# Antibody Fv mutations against a phage DUF7455 domain-containing protein

The target is a DUF7455 domain-containing protein from an uncultured Caudovirales phage.

Target sequence: METTVEERQERKLLIADRCDRCGAQAFVLVKGVAGELYFCGHHYSKNEEALIKFSYEIIDERNFINEKSSSSPI

Starting Fv, numbered sequentially along each chain: VH: EVQLVESGGGLVQPGGSLRLSCAASGFSSSPDHSHWVRQAPGKGLEWVGALGRRGLETYNSNLKSRFTISRDTSKNTVYLQMNSLRAEDTAVYYCARLDVGYDGTTSVYWGQGTLVTVSS VL: DIQMTQSPSSLSASVGDRVTITCRASESIDSSLSWYQQKPGKAPKLLIYNADTLESGVPSRFSGSGSGTDFTLTISSLQPEDFATYYCKQNYDDSDTFGQGTKVEIK

Predicted complex (target, then binder):
């Protein structure tokens, strides 16, 4: 019998980390040569191809999105 | 005690330039996510653009060639630089700022607007 | 750009009436829609964001619904202070756009 241990995924983004496009809660951190940008799930997904090309590392926590994660009120 | 105050509006000739300021006071931190929204007399609201915490600039696609948003963090002030002004740019210009607490609580602050009139 | 079309452009209603305003997007914006109230000479005030989430301090008579392209703002029992113009706004793409507004007049 093979014993499996579920890997606990540590959250690297905080609730106060906000999308640089709209100010909603961020779930993706994009690290590029010119600096870091934070995105909500929506704005990351809409720009994903370009952001991947921009970045050397992406921390993607979209699996933690729930129905209460909202865009910025502005 | 928290306040946003726009300034710099006035009368300007077509083709001219004007820089609007949005001074923040009473905030404990800067910079933050800021927007400019304008409204021509008797017309609806029009989004001008935004400047994110880390300097990501986004603009109304019809304005981006002529308008630039910037910030001076030492003065807690966000600017709207408007160039090559036209009569259709006549509007009240509002700034707005999003503030987010540690628990994710958001607050939205607005200034009372500054009038820009572009006329011969 | 994503175009937002509001209906009606204006309406008149009595205190206590149920008022419904609609907003239609030219393409799907999921739930990336907010509603604003504006009174003459004042800055806009946020009522609802993410299509159906009530902003803090906004009376519970206001509600929002919809997703995709069709959205509704409802005032369940119109009050005298609700005389204002209402705007929807999308922030789905790289350029936010407002609807043209709906003026609500109290009879």
């Amino acid at each position: 019998m093979e014993t499996t241990v579920e890997e606990r995924q540590e959250r690297k983004l905080l609730i106060a980390d906000r999308c640089d496009r709209c100010g909603a809660q961020a779930f993706v951190l994009v690290k590029g040569v010119a600096g870091e940008l934070y995105f909500c799930g929506h704005h990351y997904s809409k720009n994903e191809e370009a952001l991947i090309k921009f970045s050397y590392e992406i921390i993607d926590e979209r699996n933690f999105i729930n129905e209460k994660s909202s865009s910025s009120p502005i | 005690e928290v306040q946003l105050v726009e300034s710099g509006g006035g009368l300007v000739q077509p083709g001219g330039s004007l820089r609007l300021s949005c001074a923040a006071s009473g905030f404990s931190s800067s910079p933050d996510h800021s927007h400019w929204v304008r409204q021509a007399p008797g017309k609806g609201l029009e989004w001008v653009g935004a400047l994110g915490r880390r300097g990501l600039e986004t603009y109304n696609s019809n304005l981006k060639s002529r308008f630039t948003i910037s910030r001076d963090t030492s003065k807690n002030t966000v600017y709207l630089q408007m160039n090559s002004l036209r009569a259709e740019d006549t509007a009240v210009y509002y700034c707005a700022r999003l503030d987010v607490g540690y628990d994710g609580t958001t607050s939205v602050y607005w200034g009372q607007g500054t009038l820009v009139t572009v006329s011969s | 750009d994503i175009q937002m079309t509001q209906s009606p452009s204006s309406l008149s209603a009595s205190v206590g009436d149920r008022v419904t305003i609609t907003c239609r997007a030219s393409e799907s914006i999921d739930s990336s829609l907010s509603w604003y109230q504006q009174k003459p000479g004042k800055a806009p005030k946020l009522l609802i964001y993410n299509a159906d989430t009530l902003e803090s301090g906004v009376p519970s008579r206001f509600s929002g619904s919809g997703s995709g392209t069709d959205f509704t703002l409802t005032i369940s029992s119109l009050q005298p202070e609700d005389f204002a113009t209402y705007y929807c706004k999308q922030n789905y793409d790289d350029s936010d756009t407002f609807g043209q507004g709906t003026k609500v007049e109290i009879k």

All structures and effects on binding here are a model's predictions, not measurements.

## Round 1: heavy-chain R to K at position 53, light-chain Y to W at position 92 and D to G at position 93

Once this variant is adopted, the binder is predicted to hold the target far more tightly, and it becomes the parent sequence. In CDR-H2, R53 hydrogen-bonds to the backbone of target A16, whereas K53 bonds through its own backbone to target D20. In CDR-L3, W92 keeps the tyrosine's packing and backbone hydrogen bond with target H42 and adds a bond to H43.

Light-chain G93 retains the backbone bond to target R21, while neighboring D94 trades its own for a salt bridge with target K46. Glycine's flexibility may help the loop settle, but no single mutation can be credited.

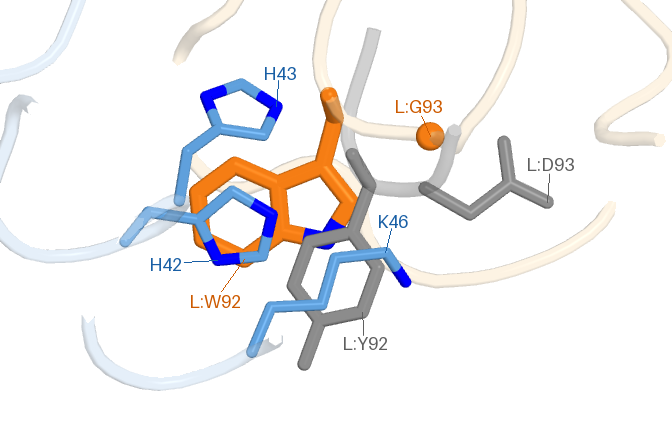
Light-chain Y to W at position 92 and D to G at position 93 beside target H42, H43 and K46, with old side chains gray, new ones orange and target residues blue. Throughout, dashed lines are the polar contacts of just the one model drawn; the text counts only contacts that most of the models share.

## Round 2: light-chain W to M at position 92 and G to A at position 93

My read on this pair is a probable large loss in predicted affinity, so the parent sequence stays. M92 keeps the tryptophan's contacts with target H42 and H43, though without a flat ring. A93 loses the backbone bond to target R21 and only grazes H43 and K46. Light-chain N50 also comes away from target S71. Either mutation could be responsible.

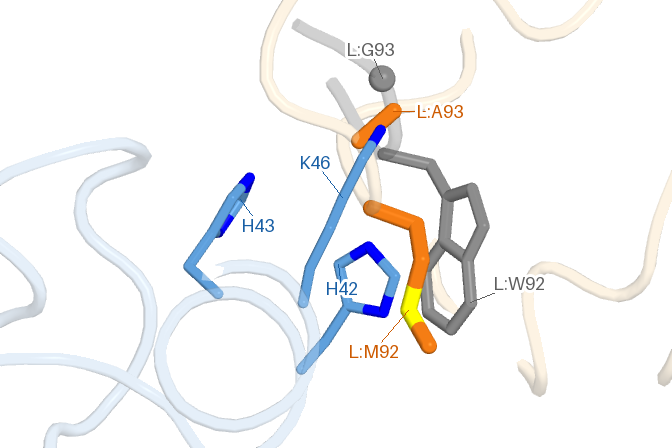
Light-chain W to M at position 92 and G to A at position 93, with target H42, H43 and K46.

## Round 3: light-chain N to I at position 91 and G to L at position 93

This variant gives a large predicted affinity loss and is dropped. N91 lies loosely among target R21, C22, H43, S71, S72 and I74, while I91 makes a backbone bond to H43. L93 keeps the bond to target R21. Light-chain W92 gains packing on target K46, but D94 loses its salt bridge there. The bulkier, nonpolar pair may distort CDR-L3.

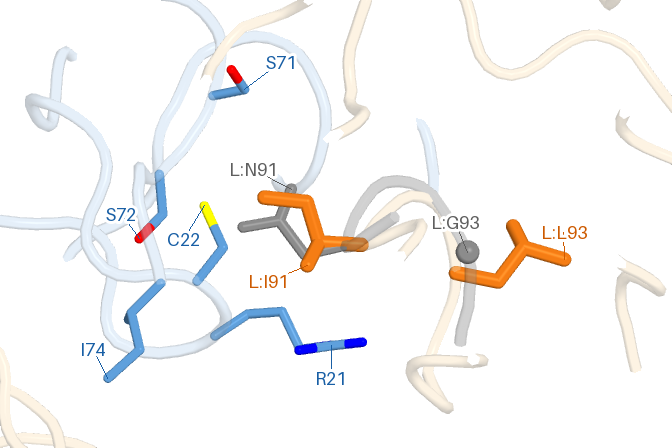
Light-chain N to I at position 91 and G to L at position 93, with target R21, C22, S71, S72 and I74.

## Round 4: heavy-chain G to L at position 104, light-chain N to T at position 91

Once these mutations are introduced, the modelled interaction weakens sharply, and neither is kept. In CDR-H3, L104 packs against target I15, which the glycine only brushes. Light-chain T91 gains a backbone bond to target H43. Heavy-chain H33 and L98 add packing on target G23 and R18 respectively, while T106 leaves target P73. The contacts do not explain so large a loss.

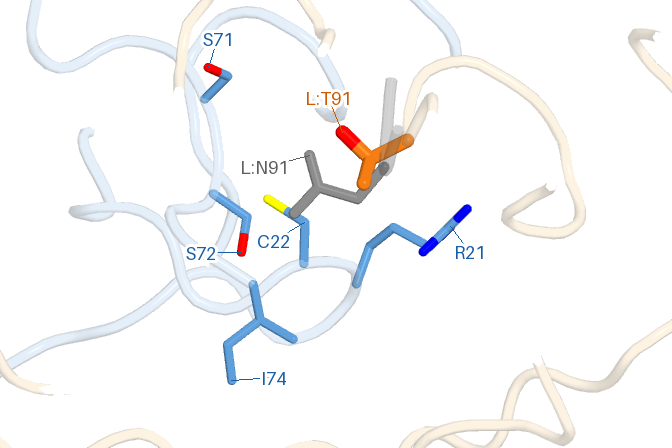
Light-chain N to T at position 91, with target R21, C22, S71, S72 and I74.

## Round 5: heavy-chain H to R at position 33

With R33 in place, the target is predicted to be engaged about as well as by the parent sequence, which is retained. In CDR-H1, the histidine packs on target R21 and C22. Arginine extends this to G23 and hydrogen-bonds to the backbone of D20 and R21, but brings its positive charge close to that of R21. Light-chain Y36 also loses a bond to target I74. Gains and costs plausibly cancel.

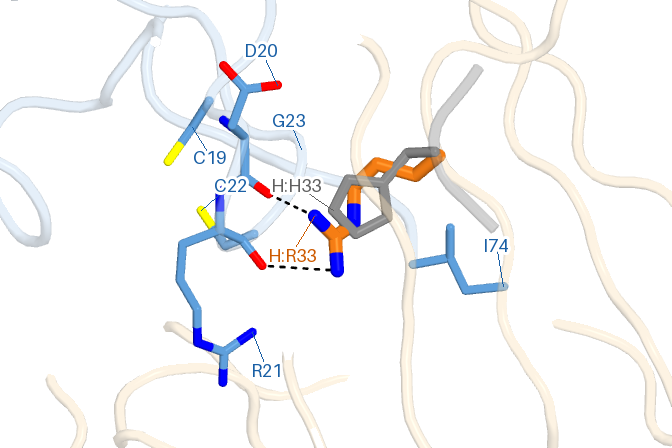
Heavy-chain H to R at position 33, with target C19 through G23 and I74.

## Round 6: light-chain W to F at position 92

Introducing F92 is expected to lower binding, so tryptophan stays. Phenylalanine preserves the backbone bonds to target H42 and H43 and the packing on H42, although light-chain Y49 loses contact with target S72. This lone mutation suggests that the broader tryptophan ring fits against H42 better.

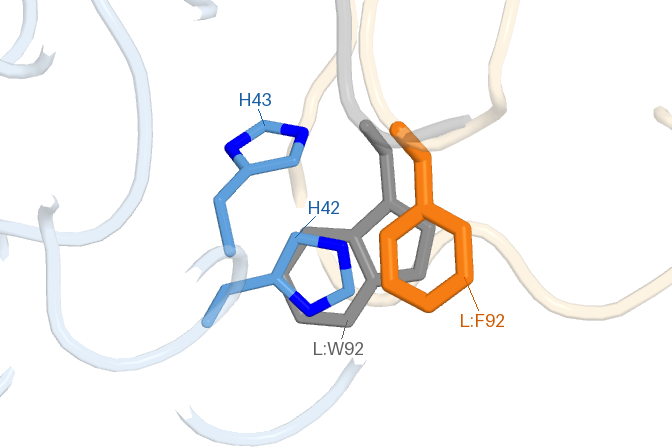
Light-chain W to F at position 92, with target H42 and H43.

## Round 7: heavy-chain L to E at position 56

Once the E56 variant is adopted, the binder is predicted to hold the target far more loosely, and the mutation is discarded. In CDR-H2, L56 packs on target D20, R21 and F39, whereas glutamate keeps only D20. Heavy-chain R54 loses its backbone bond to target D20, though light-chain D94 regains one to target R21. The likely costs are lost nonpolar packing and an acid placed beside another acid.

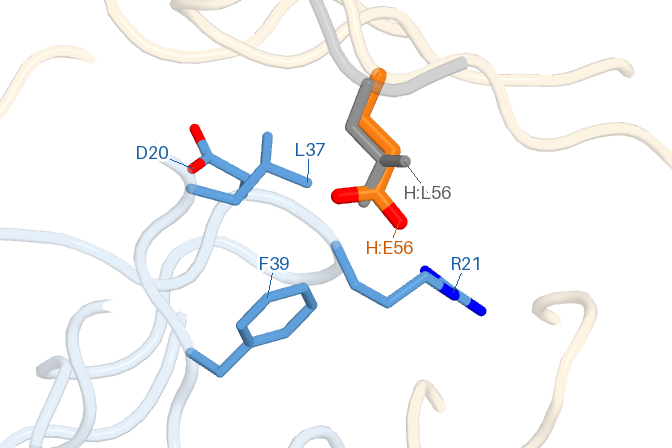
Heavy-chain L to E at position 56, with target D20, R21, L37 and F39.

## Round 8: light-chain S to Q at position 32

My read on Q32 is a probable loss in predicted affinity, leaving the parent sequence unchanged. In CDR-L1, serine sits at the edge of target S70 and S71. The longer glutamine reaches target H42, and light-chain W92 loses its backbone bond to target H43. Glutamine may be crowding the tryptophan's site.

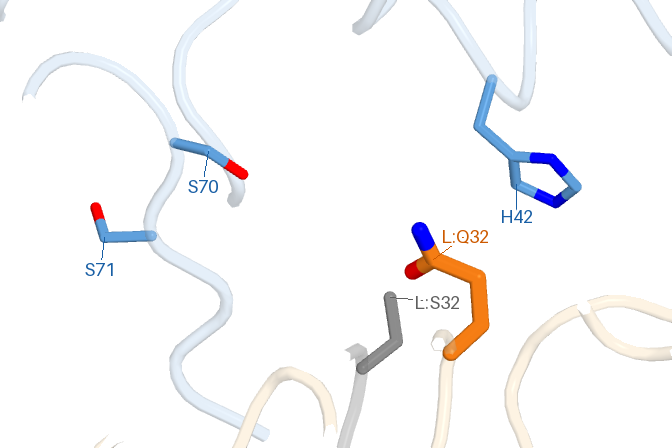
Light-chain S to Q at position 32, with target H42, S70 and S71.

## Round 9: light-chain S to G at position 32

The G32 variant gives a predicted affinity loss and is not carried forward. Serine's faint contact with target S70 and S71 gives way to no consistent contact, which hardly explains the result. Since both a longer side chain and none at all do worse, serine may be the size that supports this loop.

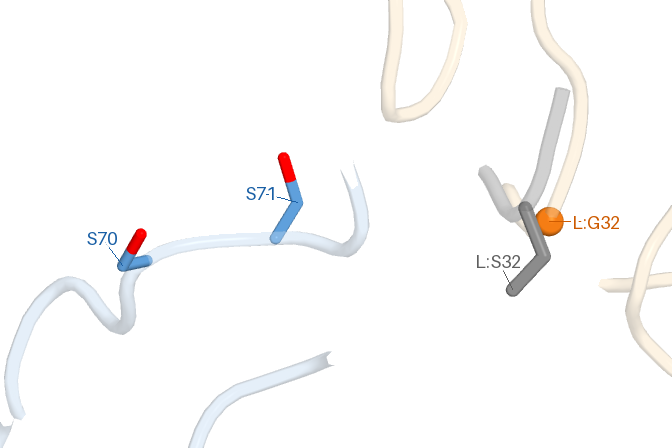
Light-chain S to G at position 32, with target S70 and S71.

## Round 10: heavy-chain R to H at position 54 and R to V at position 97

Once this pair is introduced, the modelled interaction strengthens, and the variant becomes the parent sequence. H54 replaces the arginine's salt bridge to target D20 with a hydrogen bond. It keeps the backbone bond to D20 and the packing on D20 and Y38, but leaves L37. Heavy-chain position 97 only skims target I74 with either residue.

Heavy-chain D32 now packs on target R18, and H33 gains contacts with target C19 and G23. The smaller side chains may let the loops seat more closely, but their contributions cannot be separated.

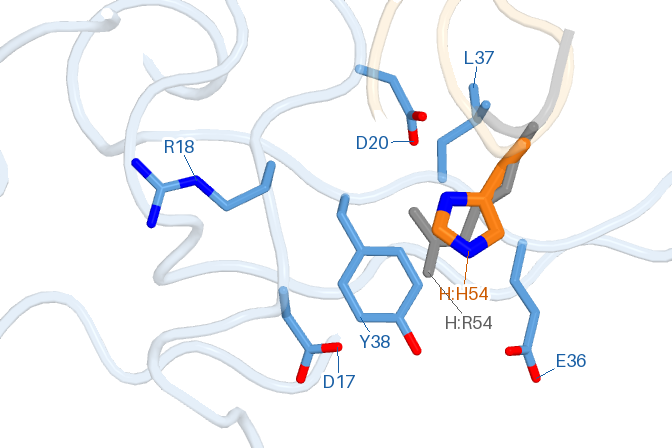
Heavy-chain R to H at position 54, with target D17, R18, D20, E36, L37 and Y38.

## Round 11: light-chain Y to A at position 49

With A49 in place, the target is predicted to be engaged about as well as by the parent sequence, which stays. The framework tyrosine packs on target P73, while alanine scarcely reaches it. Light-chain N91 gains a hydrogen bond to target S72, and heavy-chain D32 and L98 lose packing on target R18 and I74 respectively. The ring appears dispensable.

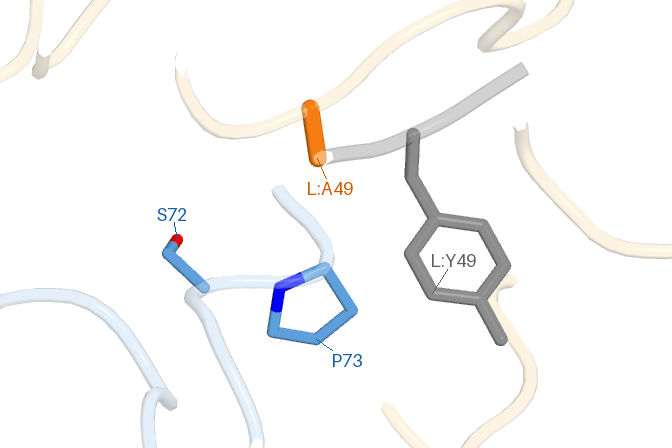
Light-chain Y to A at position 49, with target S72 and P73.

## Round 12: heavy-chain V to I at position 108, light-chain W to Y at position 92

Introducing these mutations is expected to lower binding, and both are dropped. In CDR-H3, I108 packs on target P73 and I74 as valine does. Light-chain Y92 keeps the contacts with target H42 and H43. Heavy-chain D32 and L98 again lose packing on target R18 and I74. The result fits a preference for tryptophan, although isoleucine may contribute.

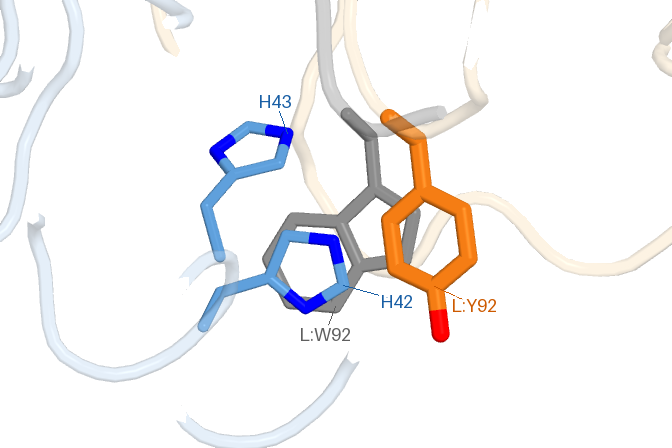
Light-chain W to Y at position 92, with target H42 and H43.

## Round 13: heavy-chain D to I at position 32, G to R at position 52 and Y to T at position 102

Once this variant is adopted, the binder is predicted to hold the target far more loosely, so the parent sequence stands. Beforehand, D32 packs on target R18, G52 lies near target D20, and Y102 brushes target I15 and A16. The variant cannot be placed reliably on the target, so its contacts are unknown. Arginine may not fit the glycine's space, but that is a guess.

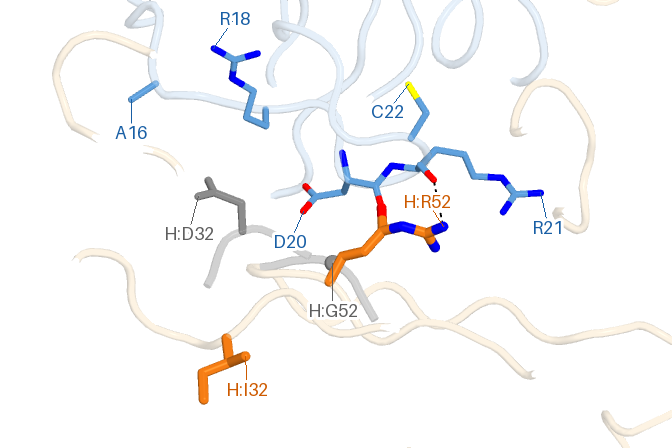
Heavy-chain G to R at position 52 and D to I at position 32, with target A16, R18, D20, R21 and C22.

## Round 14: heavy-chain D to N at position 103, light-chain Y to R at position 49

My read on this pair is probably no real difference in predicted affinity, and neither mutation is kept. Heavy-chain position 103 stays on the fringe of target I15, and light-chain R49 packs on target P73 as tyrosine does. Light-chain N91 gains a bond to target S72, while heavy-chain contacts with target R18, C19 and G23 thin out. Position 49 again looks tolerant.

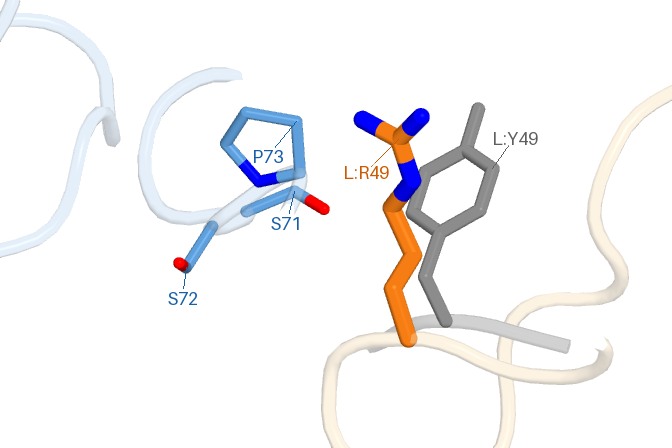
Light-chain Y to R at position 49, with target S71, S72 and P73.

## Round 15: light-chain N to R at position 50 and G to S at position 93

This variant gives a large predicted affinity loss and is set aside. In CDR-L2, R50 keeps the asparagine's packing on target S71 and adds packing and a hydrogen bond at target K68. S93 keeps the backbone bond to target R21 but loses the one glycine makes to H43 in this parent sequence. Losing glycine may be the cost, though R50 could share the blame.

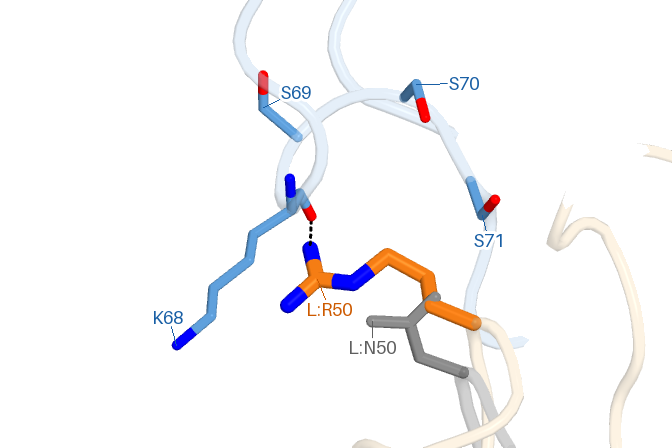
Light-chain N to R at position 50, with target K68 through S71.

## Round 16: heavy-chain D to K at position 32

Once K32 is introduced, the modelled interaction strengthens, and this variant becomes the parent sequence. In CDR-H1, aspartate packs on target R18, whereas lysine has no lasting target contact. Heavy-chain H33 also loses its bonds to the backbone of target C19 and D20. The contacts do not account for the gain.

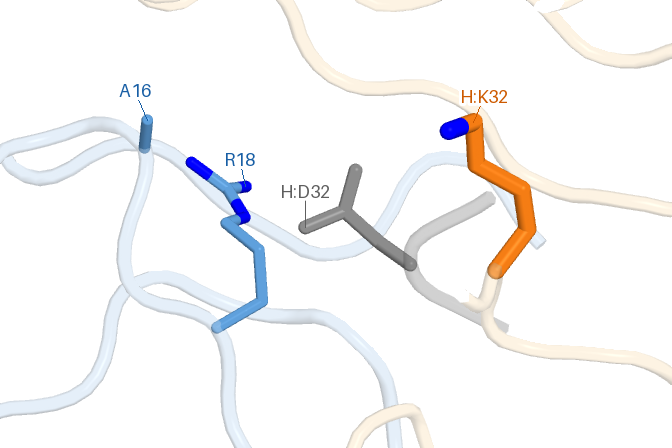
Heavy-chain D to K at position 32, with target A16 and R18.

## The resulting design

The best design combines the mutations from rounds 1, 10 and 16: heavy-chain K32, K53, H54 and V97, and light-chain W92 and G93. It is predicted to bind far better than the starting Fv, with a confidently modelled interface.

Final sequence: VH: EVQLVESGGGLVQPGGSLRLSCAASGFSSSPKHSHWVRQAPGKGLEWVGALGKHGLETYNSNLKSRFTISRDTSKNTVYLQMNSLRAEDTAVYYCAVLDVGYDGTTSVYWGQGTLVTVSS VL: DIQMTQSPSSLSASVGDRVTITCRASESIDSSLSWYQQKPGKAPKLLIYNADTLESGVPSRFSGSGSGTDFTLTISSLQPEDFATYYCKQNWGDSDTFGQGTKVEIK

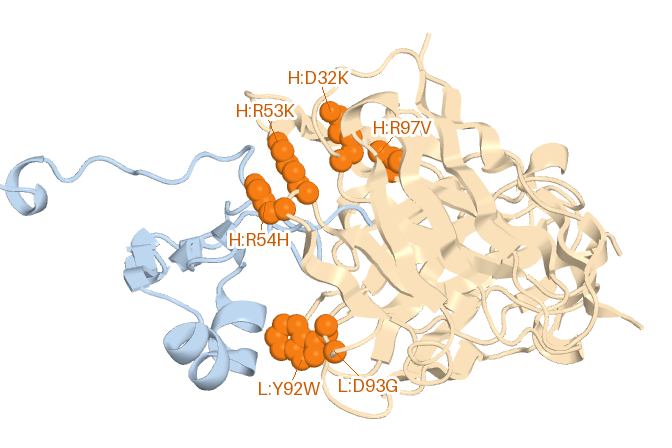
The final complex, with the target pale blue, the binder pale orange and side chains that differ from the start as orange spheres.

## What the predictions favor against this target

Around target D20 and R21, the predictions favor nonpolar leucine at heavy-chain 56, which also reaches target L37 and F39. Glutamate there is costly. Heavy-chain K53 and H54 hydrogen-bond to target D20, so a salt bridge to it seems unnecessary. Heavy-chain H33 packs on target R21 and C22, and light-chain D96 supplies the opposite charge to R21.

At target H42, H43 and K46, they favor a broad ring at light-chain 92, glycine at 93 and the D94 salt bridge. Every replacement of G93 comes with a large predicted loss, as does every replacement of light-chain N91, although none is tested alone.

Target P73 and I74 rest against heavy-chain H35, L98, T106 and V108 and light-chain L46, a largely nonpolar surface, with light-chain K89 bonding to the I74 backbone. Nearby light-chain 49 tolerates change.

Position 32 favors serine in the light chain and lysine over aspartate in the heavy chain. Avoid shrinking the ring at light-chain 92 or adding bulk beside it, and avoid choosing mutations merely for extra contacts, which often bring no predicted gain here.